Shaping a nanobody to fit a Paenibacillus adenylation-domain protein

An exposed protein surface that mixes greasy side chains with charged ones poses a chemical problem. A binder must cover the nonpolar parts without clashing, while giving any polar group it buries a substitute for water. Here such a surface, formed by strands and loops, belonged to an amino acid adenylation domain-containing protein from Paenibacillus, and the binder was a nanobody. All structures and changes in binding came from computer evaluation of predicted interfaces, and none was measured.

Target sequence, possibly one domain of the protein: DGSIEYLGRIDHQVKIRGYRIELGEVEAQLLTVDGIQKAVVTAWENEDGHKDLCAYIVASESMSLPELRNALQPKLPDYMIPTYVVQLDRFP

Starting nanobody: QVQLQESGGGLVQAGGSLRLSCAASGNIDSNYLVGWYRQAPGKEREFVAGIHGEIPLYADSVKGRFTISRDNAKNTVYLQMNSLKPEDTAVYYCAALRILTDAYYWGQGTQVTVSS

The predicted pose of the binder on its target:
Amino acid sequence: DGSIEYLGRIDHQVKIRGYRIELGEVEAQLLTVDGIQKAVVTAWENEDGHKDLCAYIVASESMSLPELRNALQPKLPDYMIPTYVVQLDRFP
Amino acid sequence: QVQLQESGGGLVQAGGSLRLSCAASGNIDSNYLVGWYRQAPGKEREFVAGIHGEIPLYADSVKGRFTISRDNAKNTVYLQMNSLKPEDTAVYYCAALRILTDAYYWGQGTQVTVSS
Repeated sequence: DGSIEYLGRIDHQVKIRGYRIELGEVEAQLLTVDGIQKAVVTAWENEDGHKDLCAYIVASESMSLPELRNALQPKLPDYMIPTYVVQLDRFP
Repeated sequence: QVQLQESGGGLVQAGGSLRLSCAASGNIDSNYLVGWYRQAPGKEREFVAGIHGEIPLYADSVKGRFTISRDNAKNTVYLQMNSLKPEDTAVYYCAALRILTDAYYWGQGTQVTVSS
């Protein structure tokens, strides 16, 4: 089947606080959340020098970080859940 | 504080190419998503492409035709637009989002017109 290829960037691994994280797995799980149409996850070094996960999404309705985390909690270990989200199709 | 200046818009025939530039007056670092939005007459502004660090992001409607890139030495982000279609006609706005603060900065826009 195409499960490995469906996970997208399965060869994109990052290390955050001792955990090895497959970015493609996080993206795949985001796409299972109702309303999310597109998801890209990146590891990003913040101003303090620590790496965090940021999710970029396109979604049919507004999606807050708490809503996103609640939807991902049963699907991913806590260390794989994005700490920041940007909804690209919404403007302030 | 960041100020953004777009350039490179114009009139082009369908199938043609244009390269948009967005020069920033402030230092754009890894805490910024920098990209392009567009607005056609009578339509809502929509995301086109963005770059965060080295990771490009594209709307489905432009993927494969548009390429976003950055030149850190010039503090400038580029949008190479190939295989242009009349439906790409819009005012293109450069935008920078500072991730942690949700602060948005917008340029004044540059017109792209694609004739059939």

Residues are numbered sequentially along each chain, without an antibody numbering scheme. At the start, the binder's three variable loops (CDR1, CDR2 and CDR3) gathered around target Trp44 and Tyr56. Its framework covered target Leu88 and Phe91, and binder Asp60 formed a salt bridge with target Lys38. Each design was made from, and compared with, the best sequence so far, called the baseline. All mutations were in the binder.

1. Leu57→Trp, in CDR2, was predicted to bind worse. The leucine had rested against target Val40 and Tyr56, whereas the mutant could not be placed reliably on the target. Tryptophan is much larger and more rigid, but without a dependable structure the cause remained open.

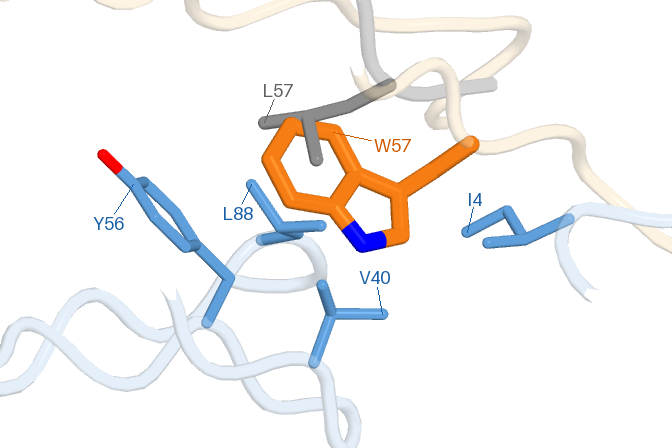
Leu57→Trp near target Val40, Tyr56 and Leu88, with the old side chain gray, the new one orange and target residues blue. Only one of the repeated predictions is pictured each time, with dashes for its possible hydrogen bonds; some don't hold up in repeat predictions, and the text doesn't count them.

2. With Ser30→Asp/Tyr58→Phe, predicted affinity held about level. Ser30 in CDR1 had hydrogen-bonded through its backbone to target Trp44 and also bonded to the backbone of target Glu45; aspartate only grazed Trp44. Neither ring at CDR2 position 58 made lasting contact. Binder Leu57 gained contact with target Leu88, which may have offset the lost bonds.

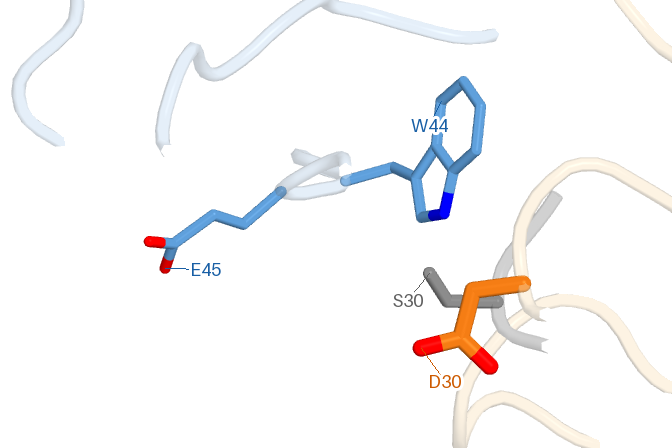
Ser30→Asp beside target Trp44 and Glu45.

3. Leu57→Trp/Leu100→Val left predicted binding essentially unchanged. This time the tryptophan settled on target Val40 and Tyr56 and reached Leu88, while valine in CDR3 kept target Trp44 and added Tyr84. Binder Asn31 and Ile99 also gained contacts, with target Glu47 and Val86 respectively. A large ring could evidently fit at 57 in this context, but broader contact brought no net benefit.

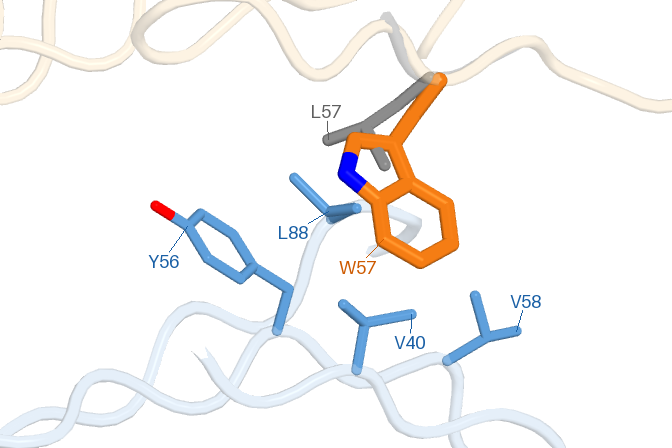
Leu57→Trp among target Val40, Tyr56 and Leu88, with the old binder laid onto the new pose.

4. Predicted affinity fell with Leu57→Tyr/Leu97→Ile. Tyrosine kept target Val40 but exchanged Tyr56 for Leu88, and isoleucine in CDR3 lost the contact leucine had made with target Val86. Isoleucine branches closer to the backbone, so equal size need not mean equal reach. Either loss could have mattered, despite a new contact between binder Leu33 and target Leu88.

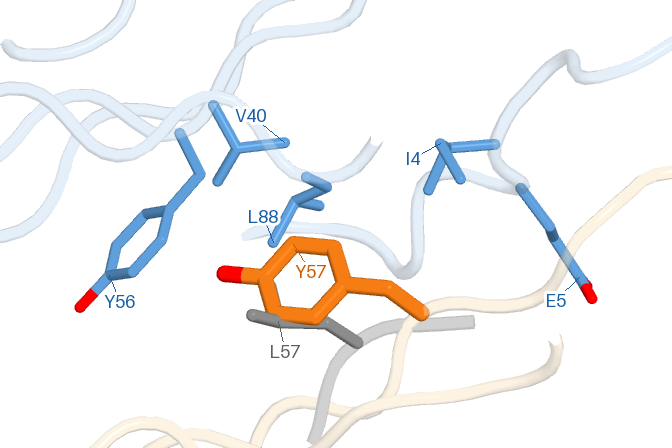
Leu57→Tyr near target Val40, Tyr56 and Leu88.

5. Leu57→Thr/Tyr58→Arg was predicted to bind far worse. No trustworthy arrangement of the complex emerged. Threonine offers less nonpolar surface than the leucine that had covered target Val40 and Tyr56. Arginine added a positive charge at a position without steady target contact, and its share of the damage could not be separated.

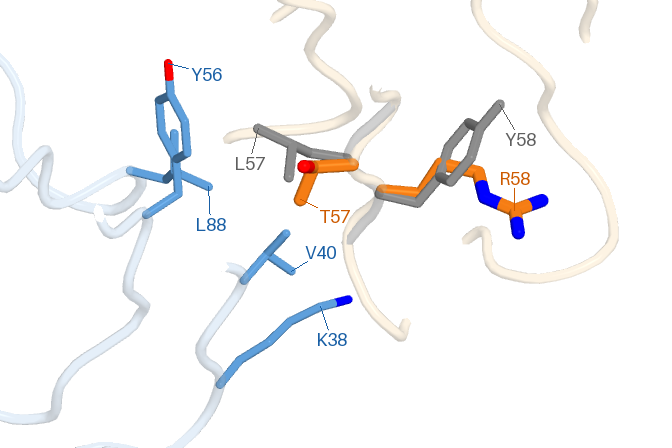
Leu57→Thr/Tyr58→Arg laid onto the earlier pose, near target Lys38, Val40, Tyr56 and Leu88.

6. Leu57→Asn/Tyr58→Arg also sent predicted affinity sharply down. The binder's position was again uncertain. An amide is a poor chemical match for the greasy patch at target Val40 and Tyr56, but this design shared Arg58 with the previous one, so polarity at 57 was not the only possible cause.

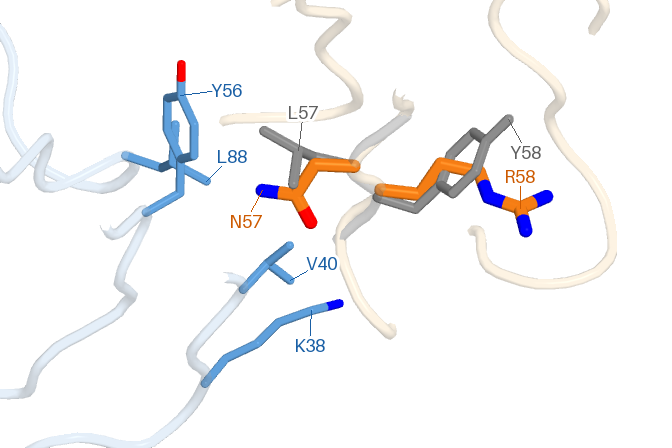
Leu57→Asn/Tyr58→Arg laid onto the earlier pose, near target Lys38, Val40, Tyr56 and Leu88.

7. For Asn31→Asp/Ile99→Gly, the prediction was much worse binding. The mutant had no well-defined placement. Ile99 in CDR3 had lain against target Trp44 and Tyr84, and glycine removed that side chain while making the loop more flexible. Asn31 in CDR1 had skimmed target residues 44 to 47, where aspartate might have been repelled by Glu45 and Glu47.

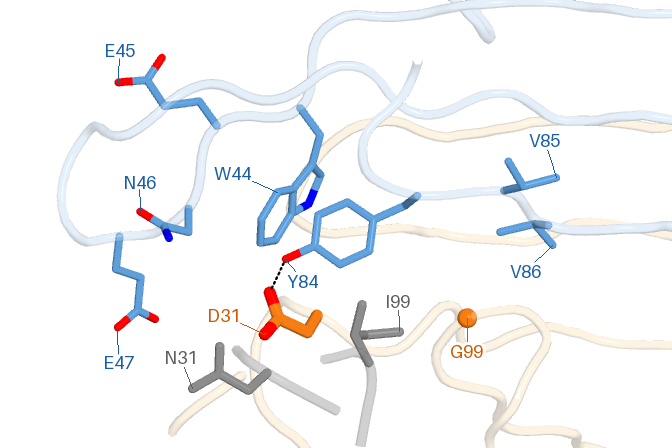
Asn31→Asp/Ile99→Gly with target Trp44, Glu45, Glu47 and Tyr84.

8. Arg98→His/Ile99→Phe, both in CDR3, was predicted to bind about as well as the baseline. Histidine gave up the salt bridge to target Glu47, while phenylalanine kept target Trp44 and Tyr84 and added Val86. The binder shifted: its Tyr104 gained a hydrogen bond to the backbone of target Arg90, but its Leu97 and Leu100 left target Val86 and Trp44. Gains and losses apparently balanced.

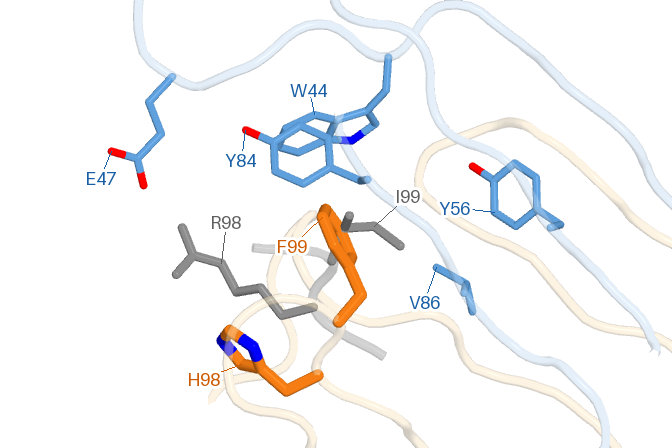
Arg98→His/Ile99→Phe near target Trp44, Glu47, Tyr84 and Val86.

9. Tyr104→His made little difference to predicted affinity. This CDR3 tyrosine had leaned on target Pro92, whereas the smaller, more polar histidine only brushed target Arg90. Binder Leu33 gained target Leu88 as binder Leu97 lost target Val86. The Pro92 contact thus seemed dispensable here.

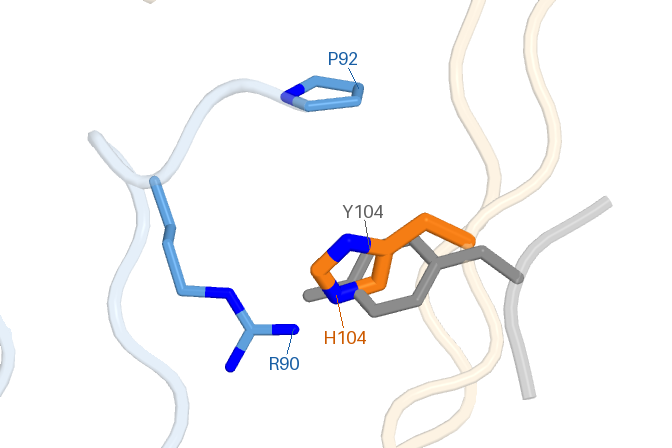
Tyr104→His beside target Arg90 and Pro92.

10. Leu33→Trp/Leu100→Phe was predicted to bind much as before. Tryptophan in CDR1 extended from target Tyr56 to Val86 and Leu88, and phenylalanine added target Tyr84 to the existing Trp44 contact. Both rings found nonpolar partners, so the contacts did not explain the lack of improvement.

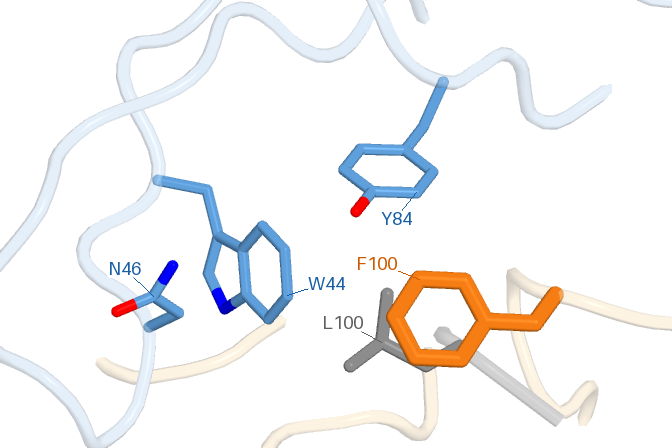
Leu100→Phe near target Trp44 and Tyr84.

11. His52→Leu/Ile55→Phe, both in CDR2, lowered predicted affinity. The complex could not be modelled with confidence. His52 had nestled against target Trp44 and Tyr56 and hydrogen-bonded to the latter, a bond leucine's side chain cannot make. Ile55 had only lightly met target Arg9, Val40 and Thr42. Either the lost bond or the bulkier ring at 55 might have been responsible.

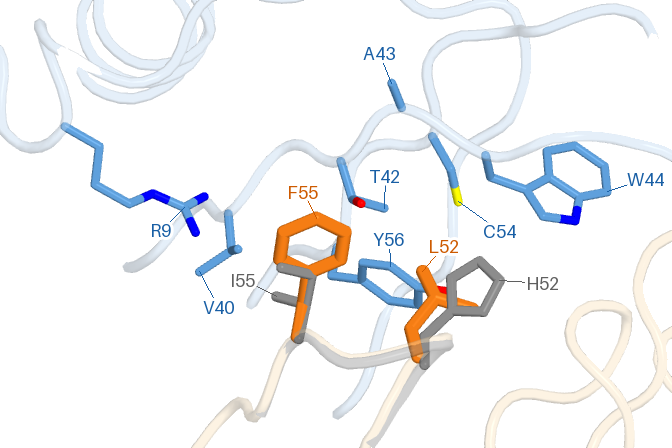
His52→Leu/Ile55→Phe laid onto the earlier pose, near target Val40, Thr42, Trp44 and Tyr56.

12. Predicted binding stayed roughly the same with Ile55→Val/Leu97→Val. Valine at 55 retained only a faint contact with target Thr42, and valine at 97 no longer reached target Val86. Losing the Val86 contact was therefore tolerable in this design. The starting sequence remained the baseline.

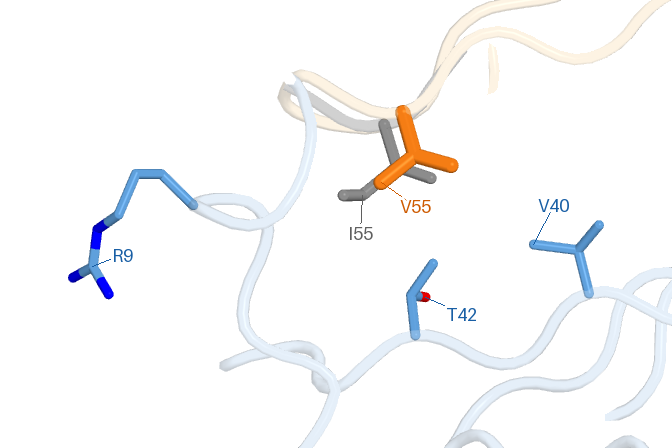
Ile55→Val near target Arg9, Val40 and Thr42.

13. Ser30→Pro/Arg98→Asn was predicted to bind better and became the baseline. Proline traded serine's hydrogen bonds with target Trp44 and Glu45 for contact with Glu47, while asparagine abandoned the salt bridge to that same glutamate. These contacts did not readily explain the gain. Exposed salt bridges often contribute little because water competes for both charges, which would also fit design 8.

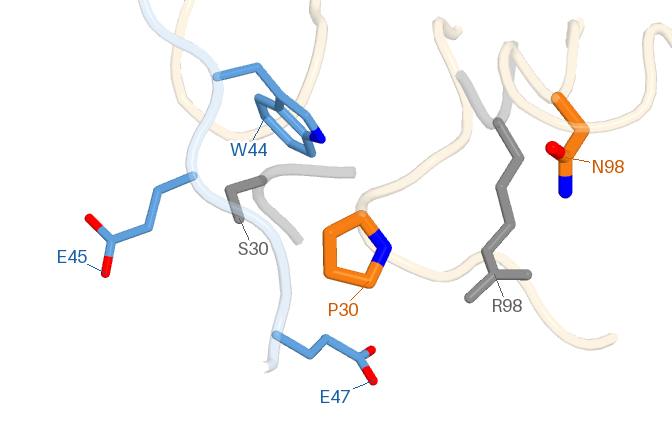
Ser30→Pro/Arg98→Asn with target Trp44, Glu45 and Glu47.

14. With Leu57→Ala, predicted affinity dropped. In this baseline, leucine touched target Tyr56 and Leu88; alanine kept only Leu88. The binder shifted, bringing its Phe47 and Ile55 against target Asp89 and Tyr56. It also lost the contacts of its Pro30 and Leu97 with target Glu47 and Phe91, and the hydrogen bond from its Tyr37 to the target Leu88 backbone. As a lone mutation, this suggested that leucine's bulk helped seat the whole binder.

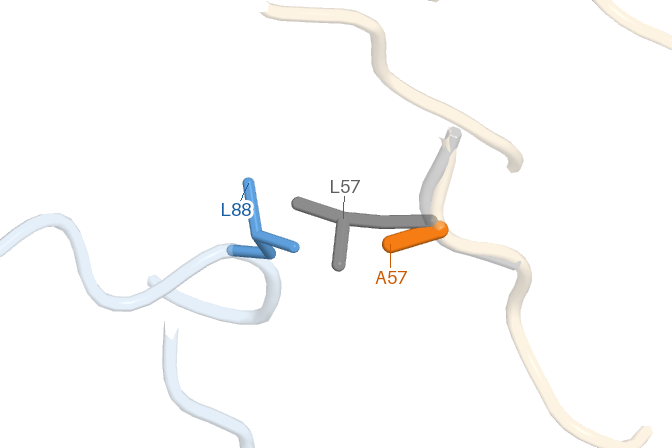
Leu57→Ala beside target Leu88, with the old binder laid onto the new pose.

15. Asn31→Ser/Tyr104→Trp raised predicted affinity, and both mutations were carried forward. Serine sat snugly against target Trp44, which asparagine had only grazed, and tryptophan's broader ring covered target Phe91 as well as Pro92. The binder moved, so that its Arg45 met target Phe91, its Ala95 and Leu97 left that ring, and its Pro30 left target Glu47. A closer fit at either aromatic target residue could have supplied the gain.

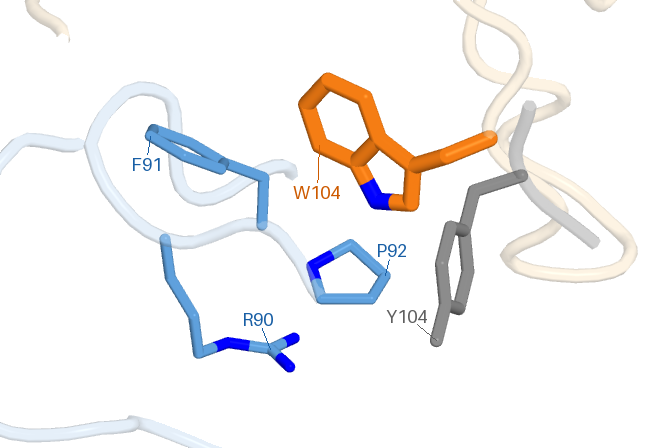
Tyr104→Trp near target Arg90, Phe91 and Pro92.

16. Ile55→Leu was predicted to bind better and joined the baseline. Isoleucine had by now been resting on target Thr42; leucine kept that contact and also reached Tyr56. Binder Leu57 and Leu100 gained contacts with target Leu88 and Trp44 respectively. Because this single mutation exchanged isomers, the benefit probably came from shape, with the branch set farther from the backbone.

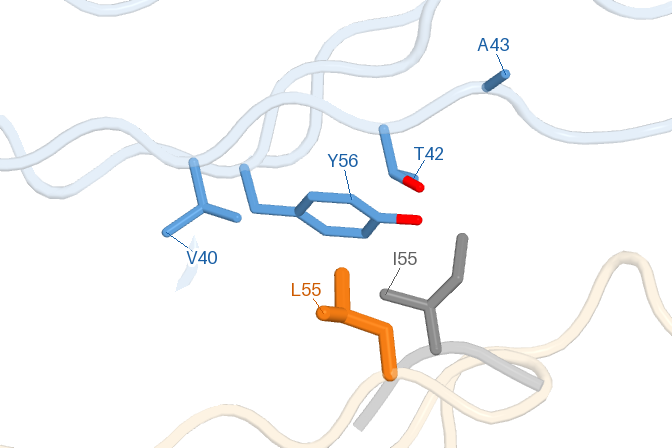
Ile55→Leu near target Val40, Thr42 and Tyr56.

17. Leu33→Asn/Leu97→Pro caused a large fall in predicted affinity. The binder adopted a different orientation. Asparagine left target Tyr56, lay against Trp44 and hydrogen-bonded to Thr42 and the Ala43 backbone, while proline lost target Val86. The new bonds evidently did not compensate. Removing nonpolar surface at 33 and constraining the CDR3 backbone were both plausible causes.

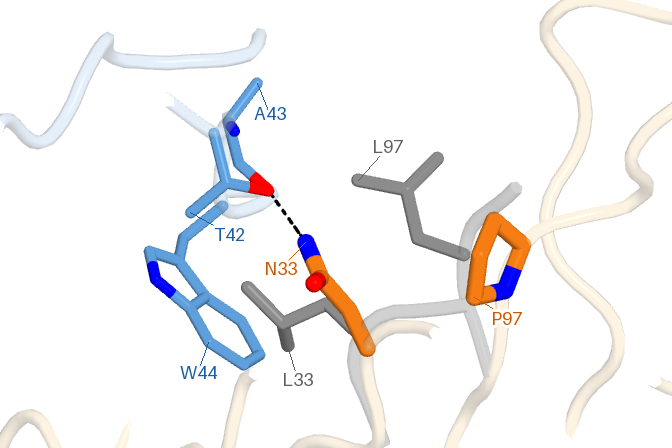
Leu33→Asn/Leu97→Pro with target Thr42, Ala43 and Trp44, the old binder laid onto the new pose.

18. Predicted affinity rose with Pro30→Gly/Leu33→Phe, and both mutations were kept. Glycine preserved the backbone hydrogen bond to target Trp44 that proline made in this baseline. Phenylalanine spread from target Tyr56 onto Val86 and Leu88, although binder Ile99 lost Val86. The wider coverage may have helped, but tryptophan had reached the same residues in design 10 without a net gain, so ring size, glycine or the changed context could have mattered.

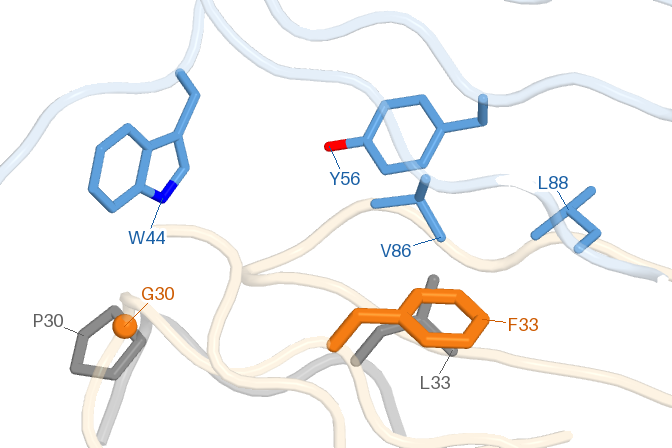
Pro30→Gly/Leu33→Phe with target Trp44, Tyr56, Val86 and Leu88.

Design 18 was the best overall, with a confidently modelled interface, and was predicted to bind far better than the start. It carried Ser30→Gly/Asn31→Ser/Leu33→Phe/Ile55→Leu/Arg98→Asn/Tyr104→Trp.

Final nanobody: QVQLQESGGGLVQAGGSLRLSCAASGNIDGSYFVGWYRQAPGKEREFVAGIHGELPLYADSVKGRFTISRDNAKNTVYLQMNSLKPEDTAVYYCAALNILTDAWYWGQGTQVTVSS

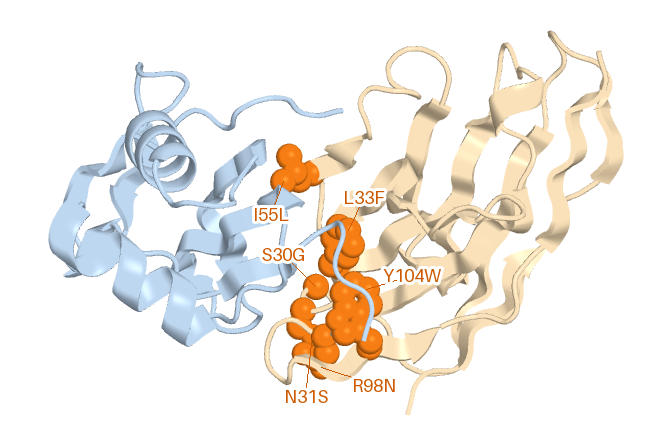
The whole final complex, with the target pale blue, the binder pale orange and side chains that differ from the start as orange spheres.

The predictions favored well-shaped nonpolar coverage of the target's strands. Binder Phe33, Leu55 and Leu57 converged on target Tyr56, with Phe33 and Leu57 also covering Leu88. Binder Ile99 and Leu100 covered target Trp44 and Tyr84, and other hydrophobic residues were tolerated at both positions. Small residues at binder 30 and 31 accompanied a close approach to Trp44, while binder Trp104 and Trp106 lay on target Pro92 and Phe91 respectively.

A few polar contacts complemented this surface: binder His52 bonded to target Trp44 and Tyr56, binder Tyr37 to the target Leu88 backbone, and binder Asp60 paired with target Lys38. The salt bridge from position 98 appeared expendable, and binder Asp29 remained near the like charge of target Glu47, an untested liability. The predictions argued against replacing Leu57. With less certainty, since the mutations came in pairs, they also disfavored a polar residue at binder 33, leucine at 52, phenylalanine at 55, arginine at 58, aspartate at 31, proline at 97 and glycine at 99.